# Fitting an antibody to the YorD surface of phage SP-beta

This site posed a problem of mixed chemistry: an antibody had to cover nonpolar side chains on a helix and several strands while accommodating nearby glutamates, glutamines and backbone groups, which are costly to bury without partners. The target was the YorD domain-containing protein of Bacillus bacteriophage SP-beta.

Target sequence: MIQVYRYDENFIFVEPVPIEEPGEDGKYVIPENCTTIQPPSFIKPMFHPEEQKWSEVATQAEKDEILKQVEKGRVLSPLDELKFQNAQIMVQLAEAQNLIESQSKMIADLLLRLAEGGEA

Starting antibody Fv: VH: EVQLVQSGAEVKKPGASVKVSCKASGYTITYLGLHWVRQAPGQGLEWIGGILLFRDRTYYRRKFQGRVTMTADTSTSTVYMELSSLRSEDTAVYYCARDRSVAIIINGAIAYWGQGTLVTVSS VL: DVQVTQSPSSLSASVGDRVTITCRSSQSLLDDDGKNYLSWYLHKPGKAPQLLIYDASNRASGVPDRFSGSGSGTDFTLTISSLQPEDFATYYCLQYLYVRYTFGQGTKVEIK

In silico complex, binder last:
């Protein structure tokens, strides 16, 4: 398996593409508009086929906006706060229920063994 | 800090489907990689798949291809995982998780985790 | 999918011991940017996993200095220089160079 990297008609990075198996001749077929060169951790990588490298073409404003949206504190509505608290409680409850079920199965097995052993 | 809040525990019969939600609080999910990872009792961590909303792409571990679907609703900052044709082996805690890096280009180390959702498949 | 194999599967050690865990990938995780796309996690029952090391050698925020990562390419090591009681856990490596992420099978560390 190899991984190649697709770019669009403007040479802007689109996605990684896994190629699971080679062709019938044992060689991997690299699709058009793909490169084996991984883009760096850029916001908007542009591929340069003649240089076989990527460059960052995101403006500083684009970089700043993405970081701001990722880092911004979103004010949770009262409903969202309740949903968050409920979700936390439900995970704890589910874990406790799983433990109780495991213990119940163990108790049921012990009771079955006692009943078999206590038969007259 | 970043919080990923998952939906509550589910009990399902074999052959059914389950849909688990994960709400991301405090940030837009468009620019981040989001993943689903599970752990069955007595087993290791298993990556199920990931969604890259900025690029409108999803990727699944091959063994889940055809049984898993990951979707998102950016208006509510919520990601979903639906697993179909459930078997007892699918009993596990399911985690949603987020990449460490704010640059959503490709492949970040997973750093922030939801609280987990127990899915139990029993007859 | 890329194969990632941990060694050992389990170990027992005493508080204060130096512990090493290895991770081997079937494909190189070193890219042209000089970065190794391997991370290490600590996982305790009933808790979400915790990132310890990213990019092979970078310690995550809040992770104690006793944890260190090393290696490059296909072979990586997590080292705990002086094992503490709270380090009882299962440890996982993860490759994230290939878009279908792959965890190692885990290494259970038991404290005597």
């Amino acid at each position: 398996m190899i991984q190649v990297y697709r770019y669009d008609e403007n040479f802007i990075f689109v996605e990684p593409v896994p190629i699971e198996e080679p062709g019938e001749d044992g060689k991997y077929v690299i699709p058009e508009n793909c490169t084996t060169i991984q883009p760096p951790s850029f916001i908007k990588p542009m591929f340069h086929p003649e240089e076989q490298k990527w460059s960052e073409v995101a403006t500083q404003a684009e970089k700043d906006e993405i970081l701001k949206q990722v880092e911004k504190g979103r004010v949770l509505s009262p409903l969202d706060e309740l949903k968050f608290q409920n979700a936390q409680i439900m995970v704890q409850l589910a874990e406790a229920q799983n433990l109780i079920e495991s213990q119940s199965k163990m108790i049921a097995d012990l009771l079955l063994r006692l009943a078999e052993g206590g038969e007259a | 800090e970043v919080q990923l809040v998952q939906s509550g525990a589910e009990v399902k019969k074999p052959g059914a489907s389950v849909k688990v939600s994960c709400k991301a609080s405090g940030y837009t999910i468009t620019y981040l990689g989001l993943h689903w990872v599970r752990q069955a009792p007595g087993q290791g961590l298993e990556w199920i798949g990931g969604i890259l909303l900025f690029r409108d792409r999803t990727y699944y571990r091959r063994k889940f291809q055809g049984r898993v679907t990951m979707t998102a609703d950016t208006s509510t900052s919520t990601v979903y995982m639906e697993l179909s044709s459930l078997r007892s082996e699918d009993t596990a805690v399911y985690y949603c998780a987020r990449d460490r890096s704010v640059a959503i280009i490709i492949n970040g180390a997973i750093a922030y985790w939801g609280q987990g959702t127990l899915v139990t498949v029993s007859s | 999918d890329v194969q990632v194999t941990q060694s050992p599967s389990s170990l027992s050690a005493s508080v204060g011991d130096r512990v090493t865990i290895t991770c081997r990938s079937s494909q190189s995780l070193l890219d042209d940017d000089g970065k190794n796309y391997l991370s290490w996690y600590l996982h305790k029952p009933g808790k979400a996993p915790q990132l310890l090391i990213y990019d092979a050698s970078n310690r995550a925020s809040g992770v104690p200095d006793r944890f260190s990562g090393s290696g490059s390419g296909t072979d990586f090591t997590l080292t705990i220089s002086s094992l503490q009681p709270e380090d009882f856990a299962t440890y996982y490596c993860l490759q994230y160079l290939y878009v279908r992420y792959t965890f190692g099978q885990g290494t259970k560390v038991e404290i005597k």

All structures and binding outcomes here were computational predictions, with nothing measured experimentally. Binder residues carry VH or VL and are numbered sequentially along each chain, without an antibody numbering scheme; unprefixed residues belong to the target. Each round began from the incumbent, the best design so far, and was judged against it.

## Round 1: VH T28Q and VH F54W

With VH T28Q and VH F54W, computed binding held level, so the start remained the incumbent. In CDR-H1, the glutamine rested against target Q69, replacing a hydrogen bond between backbones. In CDR-H2, either aromatic ring only grazed I43, suggesting that the extra bulk found little to cover.

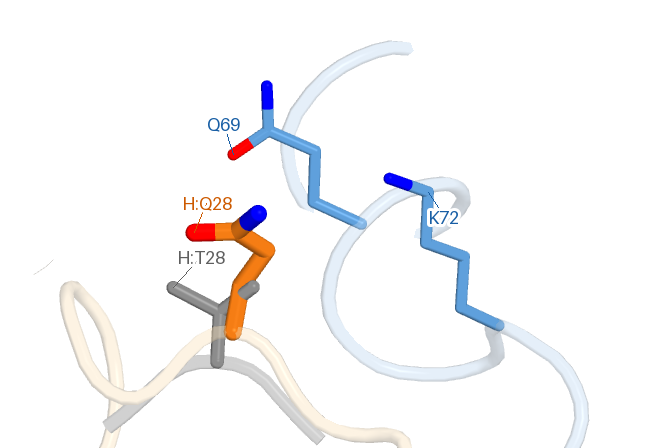
VH T28Q is shown near target Q69 and K72, with the old side chain gray, the new one orange and target residues blue. Only one of the repeated predictions is pictured each time, with dashes for its possible hydrogen bonds; the text counts only contacts that most of the models share.

## Round 2: VH Y31V and VH R55Y

Combining VH Y31V with VH R55Y sent computed binding sharply down. The original CDR-H1 tyrosine had covered helix residues I66 and Q69, while the CDR-H2 arginine had hydrogen-bonded to the backbone of F13 and V14. The variant could not be placed reliably, leaving its contacts unknown.

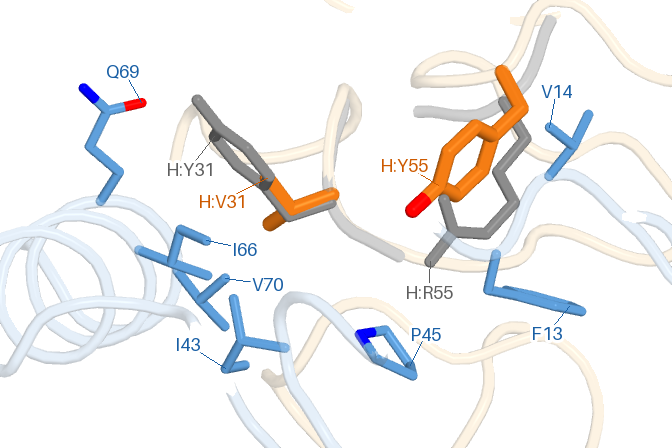
VH Y31V and VH R55Y are overlaid on the earlier pose, near target F13, V14, I66 and Q69.

## Round 3: VL Y37L and VL Y98F

VL Y37L and VL Y98F together were expected to enhance affinity, and both were carried forward. In CDR-L1, leucine gave up the tyrosine's hydrogen bond to Q38, but the pose shifted and VL D32 bonded to that residue's backbone. In CDR-L3, phenylalanine preserved contact with M1 and Q3. The pair may have allowed a better seating around Q38.

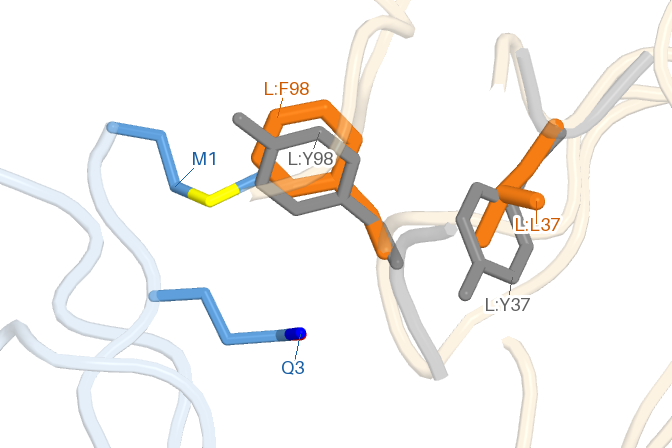
VL Y37L and VL Y98F appear with target M1 and Q3, the old binder overlaid on the new pose.

## Round 4: VL F98Y

The reversal VL F98Y left computed binding essentially unchanged, and the incumbent kept phenylalanine. Both rings lay against M1 and Q3. The hydroxyl therefore seemed dispensable, pointing to VL Y37L as the likely source of the preceding gain.

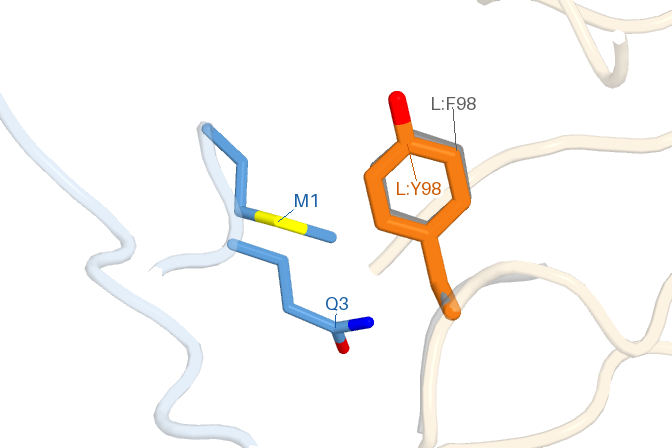
VL F98Y appears beside target M1 and Q3, the old binder overlaid on the new pose.

## Round 5: VH T28N and VH V102P

Pairing VH T28N with VH V102P made no clear difference to predicted affinity, and neither was kept. Asparagine leaned on Q69, whereas threonine had brushed G73. In CDR-H3, proline covered V70 as valine had, so either compact nonpolar residue apparently served.

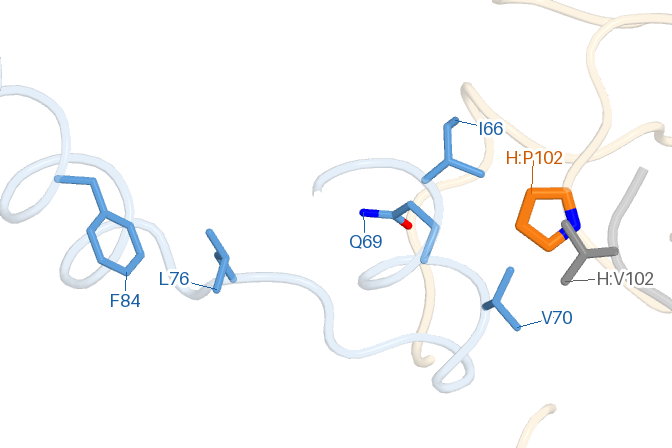
VH V102P is shown with target I66, Q69 and V70.

## Round 6: VL D32R

After the single substitution VL D32R, computed binding went up, giving a new incumbent. Arginine retained the aspartate's contact with Q38 and its bond to the target backbone, and added a hydrogen bond from its own backbone. Neighboring VL D33 reached P40, and VH V102 reached I66. No salt bridge appeared, so a closer fit to this target loop was a likelier explanation than charge pairing.

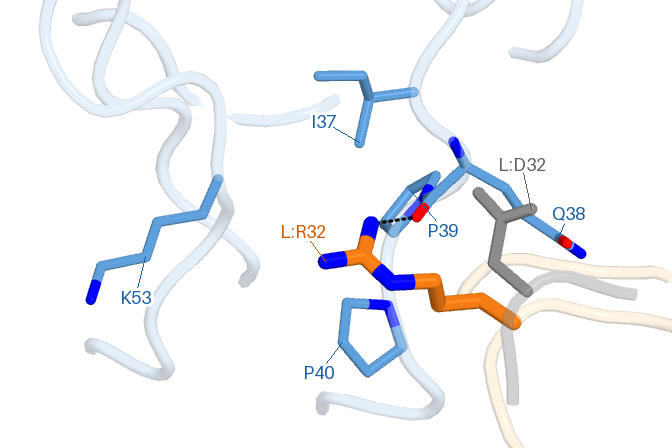
VL D32R appears near target Q38, P39 and P40, the old binder overlaid on the new pose.

## Round 7: VH R55I and VH R57S

VH R55I with VH R57S was expected to reduce affinity greatly. Isoleucine met E15 in place of F13 and V14, and its side chain could not hydrogen-bond to their backbone. Serine replaced the salt bridge to E15 with a hydrogen bond, and in the altered pose VH Y59 lost its own bond to E15. Stripping positive charge from beside this glutamate probably contributed.

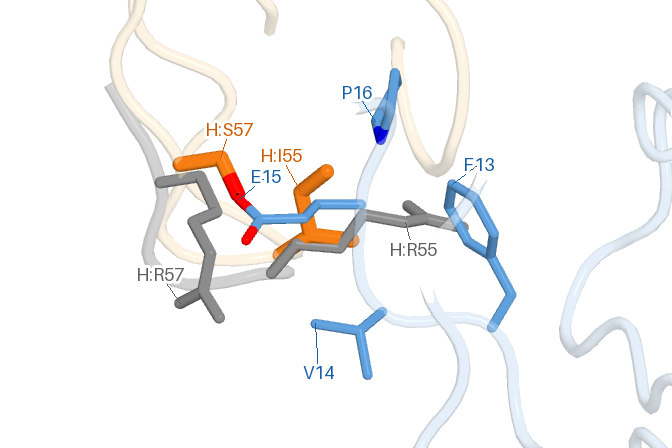
VH R55I and VH R57S are shown along target F13, V14, E15 and P16.

## Round 8: VH Y59I and VL R32K

With VH Y59I and VL R32K, computed binding went down. Lacking a hydroxyl, the CDR-H2 isoleucine lost the bond to E15 and only skimmed P18. Lysine kept the positive charge and stayed against Q38, but no longer bonded to its backbone. Either loss could have mattered.

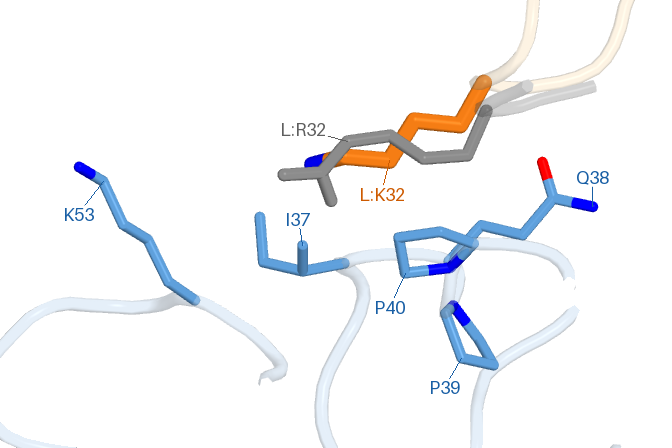
VL R32K is shown near target Q38, P39 and P40.

## Round 9: VH I106T and VL F98S

Introducing VH I106T and VL F98S lowered predicted affinity. The CDR-H3 position had only a glancing contact with Q38 before and after. Serine, however, scarcely reached M1 and Q3, where the ring had fitted closely, and the salt bridge from VH R62 to E20 disappeared. Lost aromatic packing was a plausible cause, though it was not isolated.

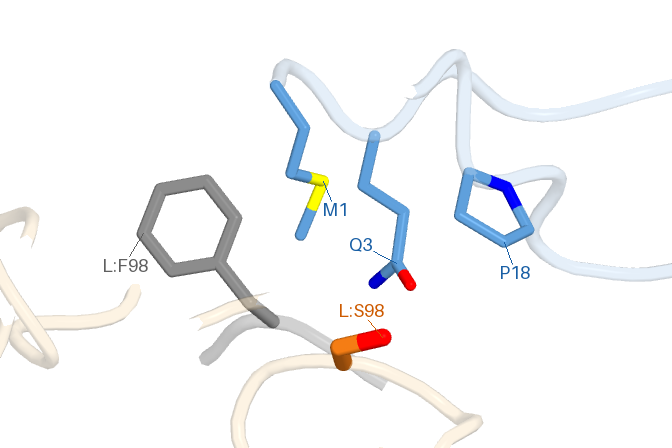
VL F98S is shown beside target M1, Q3 and P18.

## Round 10: VH Y31R and VL F98D

When VH Y31R was combined with VL F98D, computed binding fell steeply. Charged groups replaced the rings that had covered I66 and Q69, and M1 and Q3, respectively. Such partly nonpolar patches may poorly repay the removal of water from a charge, but no dependable pose emerged to check this.

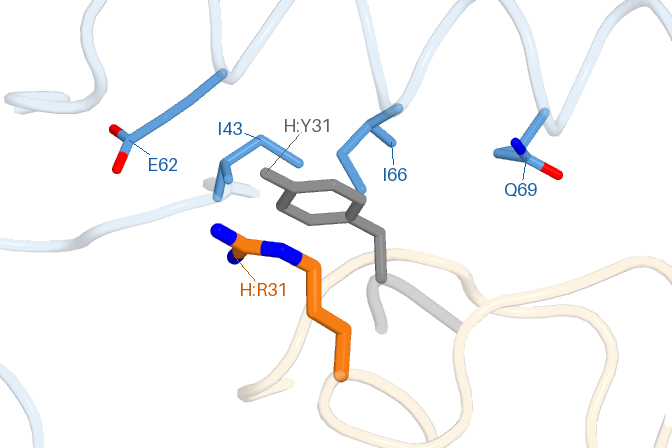
VH Y31R is shown with target I43, E62, I66 and Q69.

## Round 11: VH I104G and VH I105V

VH I104G and VH I105V left computed binding about level, and the incumbent stood. Glycine surrendered contact with I43, while valine kept F13 and P39 and exchanged S41 for P45. New contacts from VH A103 to I66 and VH I106 to S41 may have compensated for the trimmed CDR-H3.

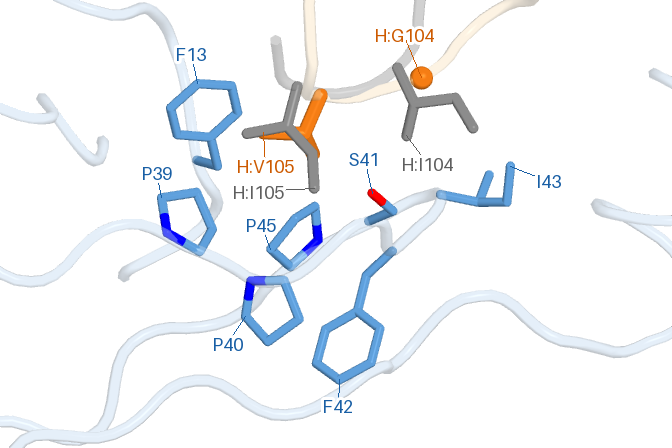
VH I104G and VH I105V appear among target F13, P39, S41, I43 and P45.

## Round 12: VH Y31V and VL F98H

The combination of VH Y31V and VL F98H was expected to reduce affinity. Valine still met Q69 but fell short of I66, which VH F54 now contacted. Histidine, smaller and more polar than phenylalanine, made only faint contact with M1 and Q3. Reduced coverage at either site could have explained the decline.

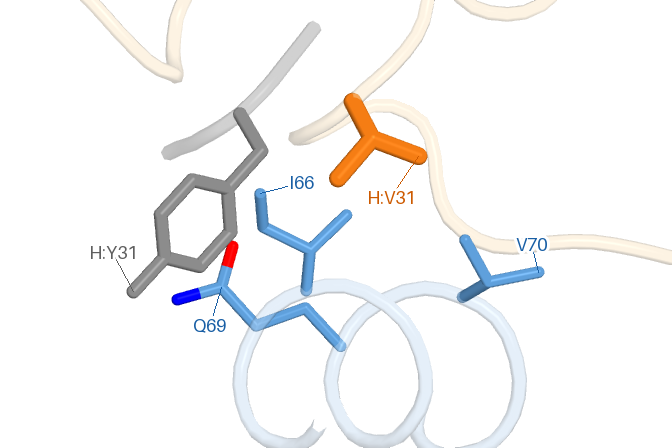
VH Y31V is shown near target I66, Q69 and V70.

## Round 13: VH L32Y and VL F98Y

With VH L32Y and VL F98Y, computed binding rose, and this variant became the incumbent. The CDR-H1 leucine had lacked a consistent partner, whereas tyrosine lay over G73 and hydrogen-bonded to the Q69 backbone. Having no side chain, glycine lets a ring approach a helix closely. The pose also moved, with VH T28 bonding to Q69 and K72. Since VL F98Y alone had been neutral earlier, the VH substitution probably supplied the gain.

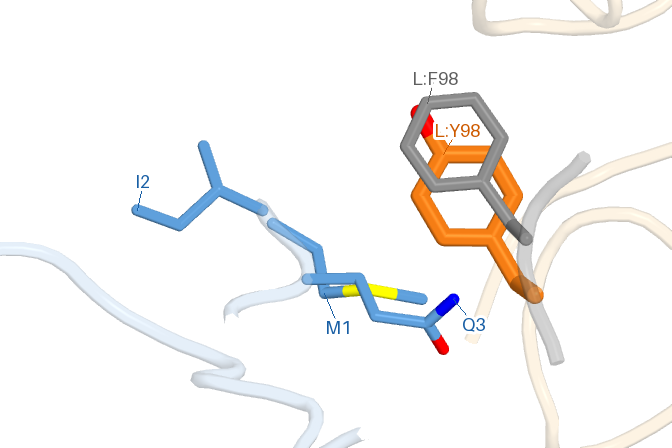
VL F98Y is shown beside target M1, I2 and Q3.

## Round 14: VH R57K and VL S61T

VH R57K plus VL S61T had little effect on predicted affinity and was not retained. Lysine preserved the salt bridge to E15 despite lying near the positive R6, suggesting that either cation sufficed. In CDR-L2, threonine lost the serine's hydrogen bond to S77 at no evident cost.

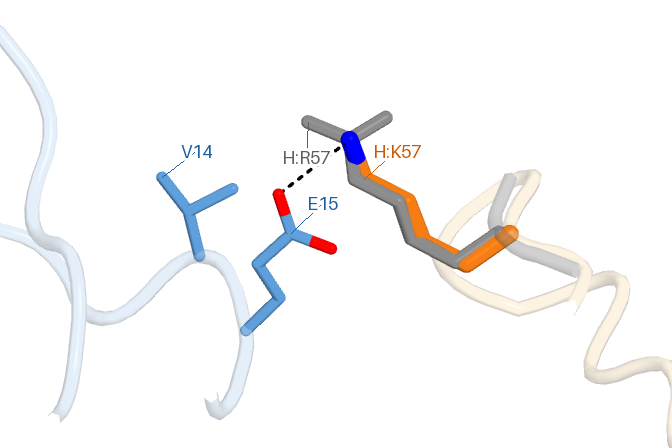
VH R57K is shown with target V14 and E15.

## Round 15: VH Y32K and VL D33P

VH Y32K together with VL D33P drove computed binding far down. Lysine only brushed V70, abandoning the tyrosine's contacts with Q69 and G73. Proline removed the aspartate's hydrogen bond to S41 and may have distorted CDR-L1, since the pose changed and VL R32 left P40. The two effects could not be separated.

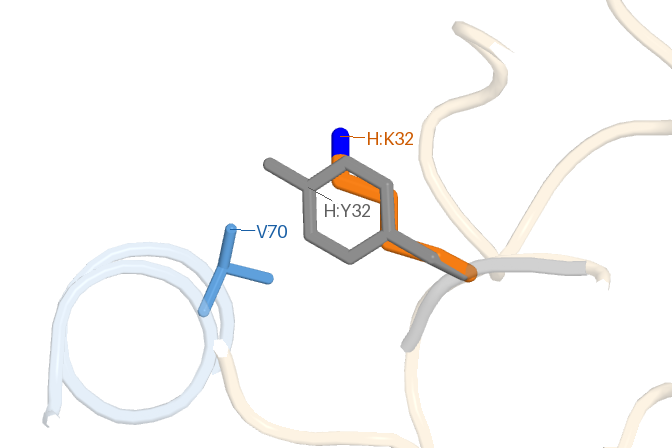
VH Y32K appears near target V70, the old binder overlaid on the new pose.

## The overall best design

The round 13 variant ranked highest, with predicted binding far above the start and a moderately confident modelled interface. It carried VH L32Y, VL D32R and VL Y37L, while VL position 98 had returned to tyrosine.

Final sequence: VH: EVQLVQSGAEVKKPGASVKVSCKASGYTITYYGLHWVRQAPGQGLEWIGGILLFRDRTYYRRKFQGRVTMTADTSTSTVYMELSSLRSEDTAVYYCARDRSVAIIINGAIAYWGQGTLVTVSS VL: DVQVTQSPSSLSASVGDRVTITCRSSQSLLDRDGKNLLSWYLHKPGKAPQLLIYDASNRASGVPDRFSGSGSGTDFTLTISSLQPEDFATYYCLQYLYVRYTFGQGTKVEIK

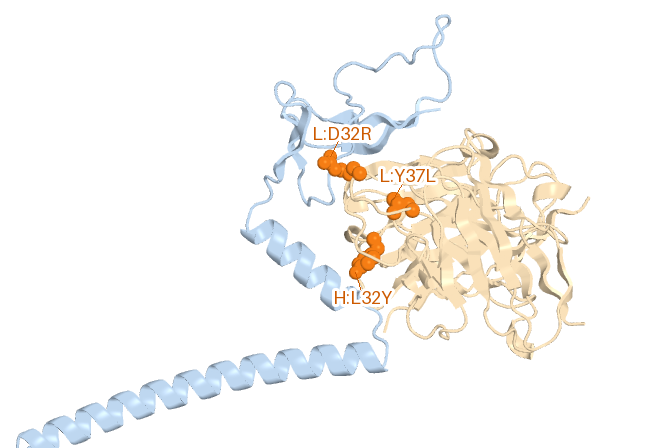
The final complex is shown with the target pale blue, the binder pale orange and side chains differing from the start as orange spheres.

## What this target wants from a binder

Along the target helix from I66 to G73, the predictions favored tyrosines at VH 31 and VH 32, with a compact nonpolar residue at VH 102 against V70. Around F13 to E15, they favored polar partners: arginine at VH 55, arginine or lysine at VH 57, and tyrosine at VH 59. For the loop from Q38 to S41, they favored VL R32 and VL D33, with leucine preferred to tyrosine at VL 37. Against M1 and Q3, either phenylalanine or tyrosine served at VL 98.

The predictions tolerated the changes tried at VH 28, VH 54, VH 104 and VH 105. They argued against exchanging the key rings for smaller or charged residues, removing the CDR-H2 cations, or placing proline at VL 33. Every decline came from paired substitutions, so those warnings were firmer for the pairs than for any single position.